Engineer: The target is integration host factor subunit alpha from Alphaproteobacteria. Its site spans helices and neighboring strands and loops, and our design is a 91-residue minibinder.

Target: MSLTLTRAHIADELYRTIGLSHNESAELVDMFFEEILLCFEKGEEVKLTSFGTFKIRNKKERIGRNPKTGIEAKISSRKVVTFKPSRHVKEKIKN

Starting binder: MTKAERYMYMILKAKRLVRKMKRLFPENREELDGRMRRLNKAQRAAELVMEYGDEMEEEEKNRRLSAIRNVILTVMVEILIFFLQKLAENQ

Analyst: All structures and binding outcomes here are computational estimates, and none has been measured.

Engineer: Should R to P at position 69, with L to D at position 73, be considered a gain-of-binding variant?

Analyst: No, it loses predicted binding. Neither it nor the start docks convincingly, so contacts cannot say why. Both replacements may destabilize binder helix 3.

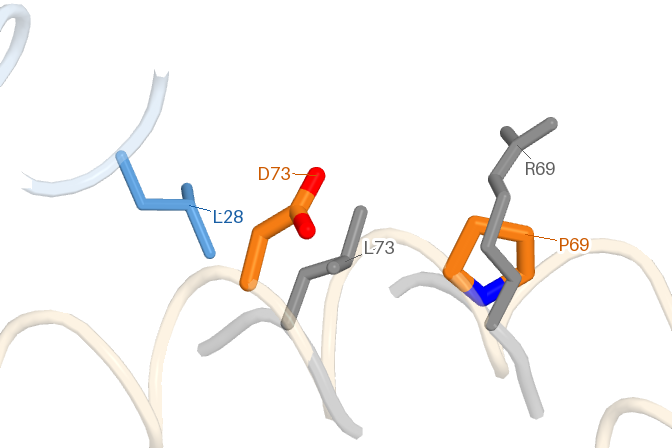
R to P at position 69 and L to D at position 73 near target L28, with the old binder overlaid on the new pose (old side chains gray, new orange, target blue). These views use one predicted model apiece and draw its polar contacts as dashes; some don't hold up in repeat predictions, and the text doesn't count them.

Engineer: Is L to K at position 73 bad news for binding?

Analyst: Yes, the prediction is worse than for the start, our incumbent. Placement remains uncertain, though this position may dislike charge.

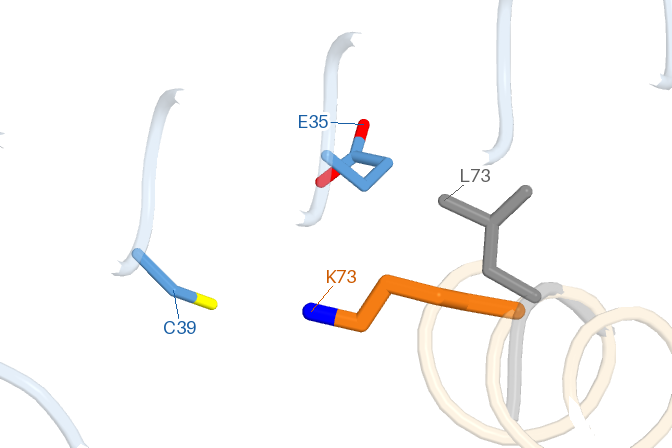
L to K at position 73 near target E35 and C39, with the old binder overlaid on the new pose.

Engineer: Would you expect F to V at position 25 to help engage the target?

Analyst: No, modelled engagement seems unaffected. Shrinking this loop residue still yields no reliable pose.

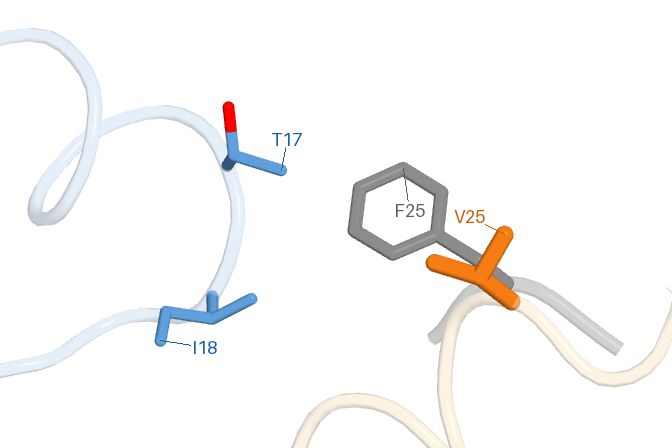
F to V at position 25, with target T17 and I18.

Engineer: Does V to L at position 77, with L to F at position 80, make a poorer binder?

Analyst: No, a far better one in the predictions, and it becomes the incumbent. Binder helix 3 now settles into place, with L77 against target F32 and F51, and F80 against target I10, V29 and F32. Larger side chains plausibly fill this hydrophobic surface, though neither can be credited alone.

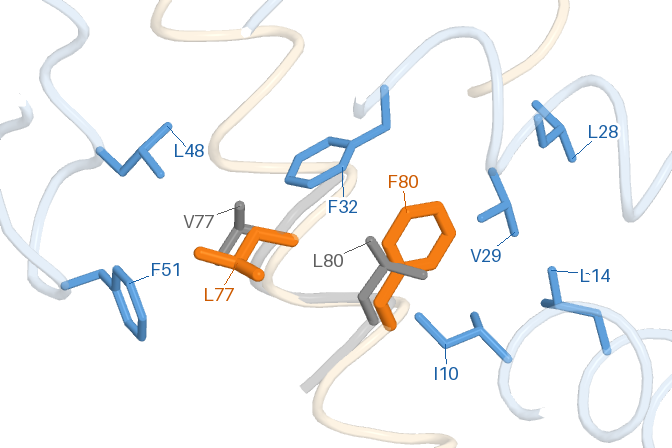
V to L at position 77 and L to F at position 80, with target I10, V29, F32 and F51.

Engineer: Does binding rise after K to L at position 13 and F to Y at position 83?

Analyst: No, predicted binding falls sharply and the pose becomes uncertain. The incumbent's K13, in helix 1, forms salt bridges with target E24 and E27, while its F83, in helix 3, touches target E13, L14, T17 and I18. The lost charge, the added hydroxyl or both could be responsible.

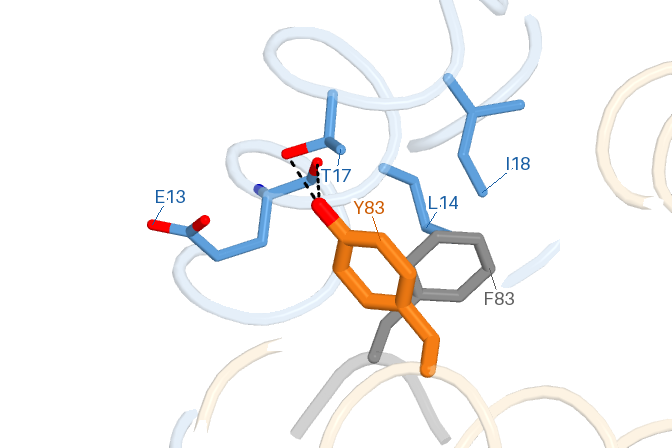
F to Y at position 83, with target E13, L14, T17 and I18.

Engineer: Does L to I at position 73 count as a gain of binding?

Analyst: No, it is a large predicted loss. Isoleucine keeps leucine's contacts with target F32, E35 and I36 and adds L48, but binder K3 and K13 lose salt bridges to target E44 and E27, respectively. Branching near the backbone may shift how the binder sits.

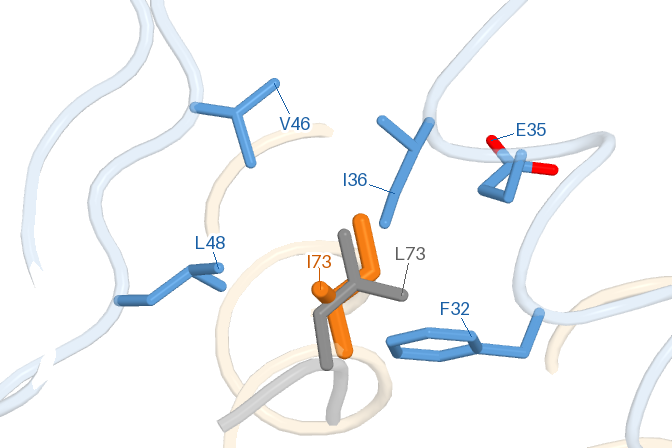
L to I at position 73, with target F32, E35, I36 and L48.

Engineer: Is K to V at position 13 bad news?

Analyst: Yes, computed binding is worse. Valine touches target L28 but gives up both salt bridges and the contact with target M31, suggesting that this acidic patch prefers a long, positive side chain.

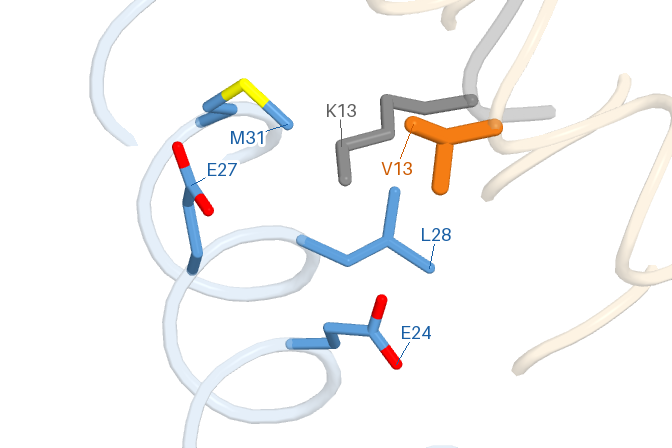
K to V at position 13, with target E24, E27, L28 and M31.

Engineer: Should T to R at position 74 help engagement?

Analyst: No, it is expected to hinder it greatly. This helix 3 position keeps its hydrogen bond to the backbone of target T49, but its packing moves from T49 to L48 and F51, and binder N70 stops resting on target K47. Arginine may be too bulky here.

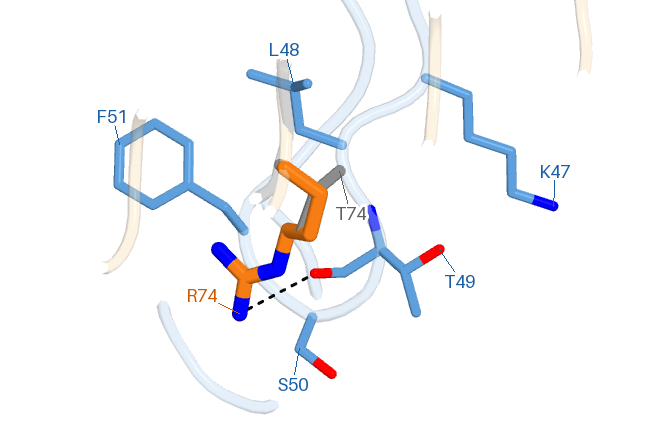
T to R at position 74, with target K47, L48, T49 and F51.

Engineer: Is the variant with K to R at position 3 and M to W at position 76 poorer than the incumbent?

Analyst: No, it is predicted to be equivalent, so the incumbent stays. Arginine, in helix 1, loses the salt bridge to target E44 and remains near the target's like-charged K42. Tryptophan, in helix 3, adds target M31 to L28 and F32. Gains and losses may cancel.

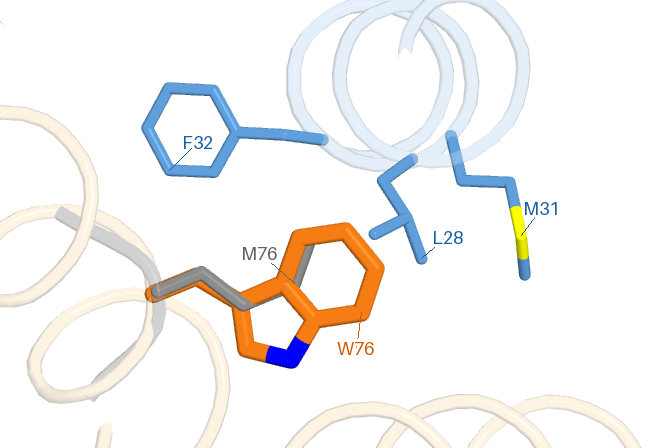
M to W at position 76, with target L28, M31 and F32.

Engineer: Determine whether binding rises after R to Y at position 16.

Analyst: Modelled binding stays flat, and arginine is retained. This helix 1 replacement trades a salt bridge with target E24 for packing against target L20, apparently an even exchange.

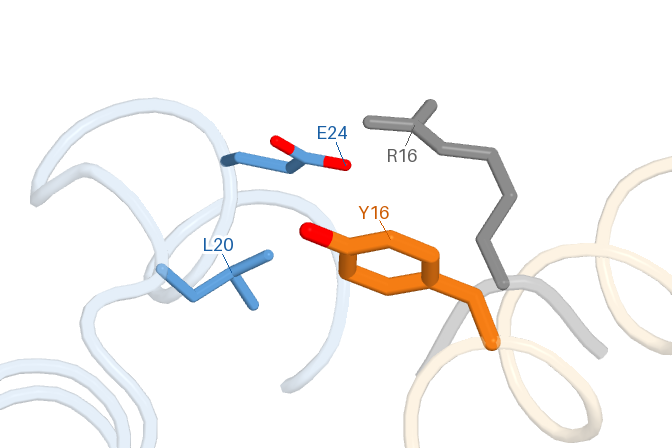
R to Y at position 16, with target L20 and E24.

Engineer: Is L to Y at position 77 a gain-of-binding variant?

Analyst: No, the prediction is neutral, so leucine stays. Tyrosine keeps target F32 and F51 and reaches L48, while binder N70 loses its packing against target K47. A ring seems tolerated without benefit.

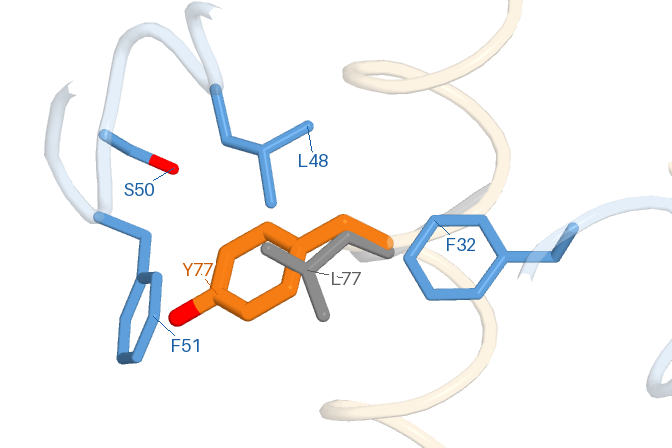
L to Y at position 77, with target F32, L48 and F51.

Engineer: Is R to K at position 6 bad news for binding?

Analyst: No, it is predicted to be neither good nor bad, and the incumbent stands. Either residue offers target E35 a salt bridge from binder helix 1.

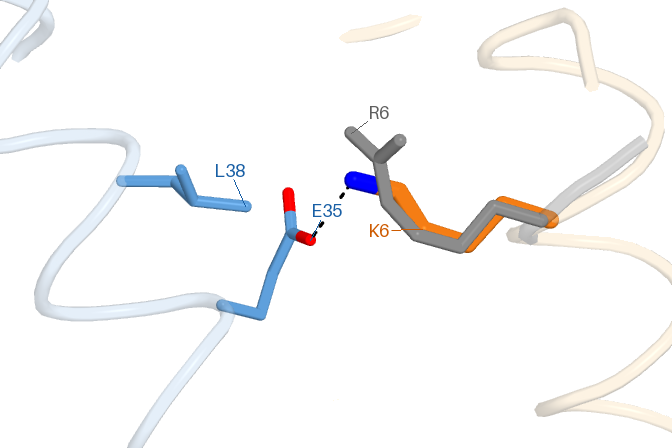
R to K at position 6, with target E35 and L38.

Engineer: Would you expect F to A at position 83 to help?

Analyst: Yes, it is predicted to help, and it joins the incumbent. Of the ring's target contacts, alanine keeps only T17. However, binder L17 now meets target L20, and binder K20 leaves that residue for target I18 and a hydrogen bond to the G19 backbone. Less bulk may let binder helix 1 settle better.

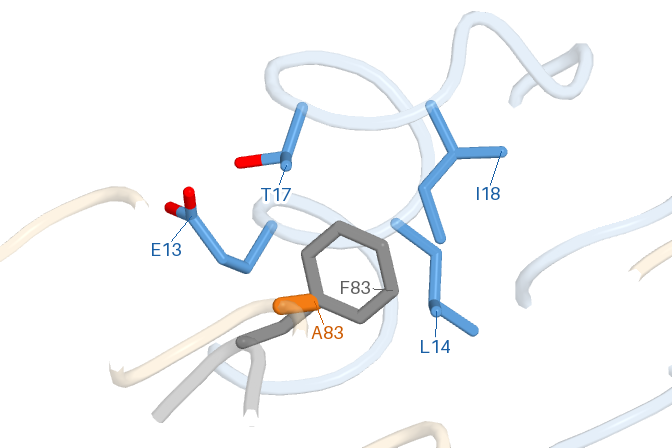
F to A at position 83, with target E13, L14, T17 and I18.

Engineer: Does L to I at position 17 give a poorer binder than that incumbent?

Analyst: No, a better one as modelled, and it is carried forward. This helix 1 residue keeps target I18 and L20 and adds L28, while binder K13 and M76 gain contact with target M31. Isoleucine's shape probably suits this nonpolar patch.

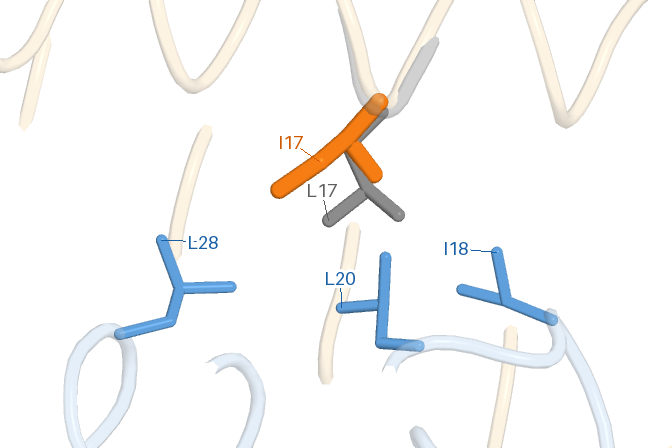
L to I at position 17, with target I18, L20 and L28.

Engineer: Does binding rise after K to H at position 13?

Analyst: No, it is predicted to fall. Histidine touches target E24, L28 and M31 but loses the salt bridge to E27. It is shorter than lysine and mostly uncharged, so this trial again points to reach and charge.

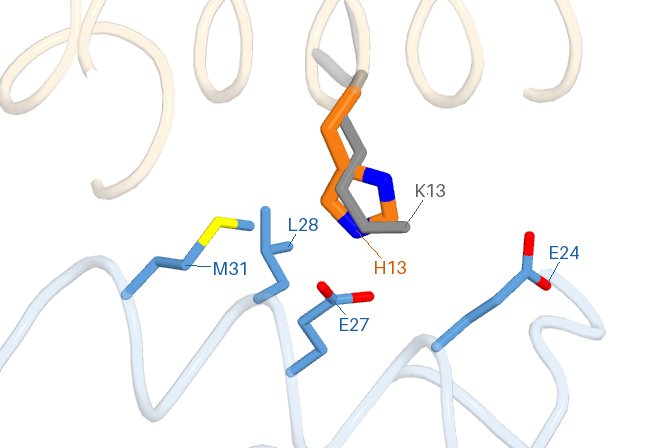
K to H at position 13, with target E24, E27, L28 and M31.

Engineer: Should L to A at position 87 be considered a gain of binding?

Analyst: Yes, it gains predicted binding and becomes the incumbent. Either side chain touches target E13 from binder helix 3. Binder A83 now reaches target I18, while binder F25 eases off target T17. Trimming may let the helix end approach more closely.

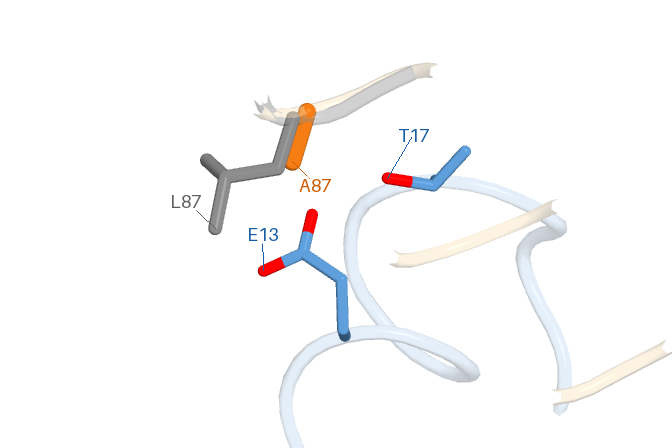
L to A at position 87, with target E13 and T17.

Engineer: Is F to A at position 25 bad news?

Analyst: No, computed binding is about the same, so phenylalanine stays. It only grazes target T17, and alanine makes no lasting contact, so there is probably little to lose.

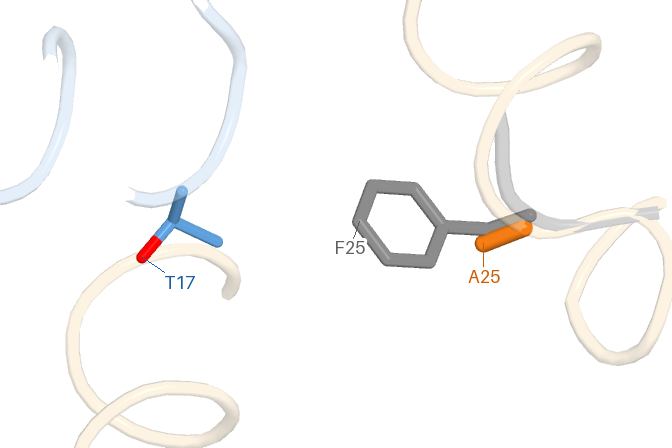
F to A at position 25, with target T17.

Engineer: Which design is best overall?

Analyst: The one carrying I17, L77, F80, A83 and A87. It has a confidently modelled interface and is predicted to bind far better than the start.

Final binder: MTKAERYMYMILKAKRIVRKMKRLFPENREELDGRMRRLNKAQRAAELVMEYGDEMEEEEKNRRLSAIRNVILTVMLEIFIFALQKAAENQ

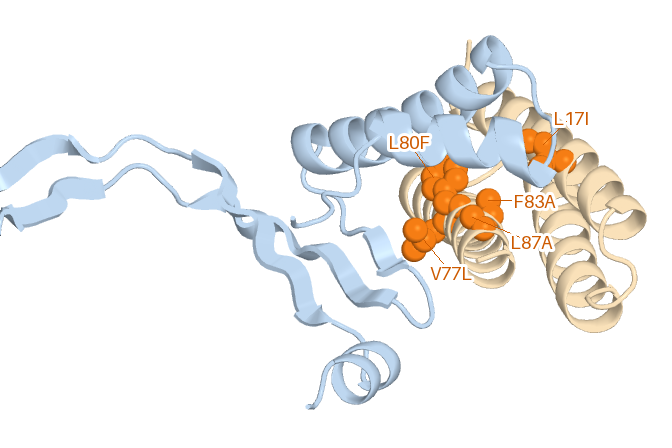
The final complex, with the target pale blue, the binder pale orange and side chains that differ from the start as orange spheres.

Engineer: What does this target want from a binder?

Analyst: The predictions favor a hydrophobic center, with binder L73, M76, L77 and F80 around target F32, and binder I17 against target L20 and L28. Alongside it, positive binder residues at 6, 13 and 16 pair with target E35, E27 and E24, though tyrosine also serves at 16. Alanine is preferred at binder positions 83 and 87, facing the target helix bearing E13 and T17.

They disfavor bulk at those two positions, replacing the binder's K13 with valine or histidine, and swapping its T74 for arginine. Shape appears to matter as much as hydrophobicity: isoleucine in place of leucine is favored at position 17 but strongly disfavored at 73.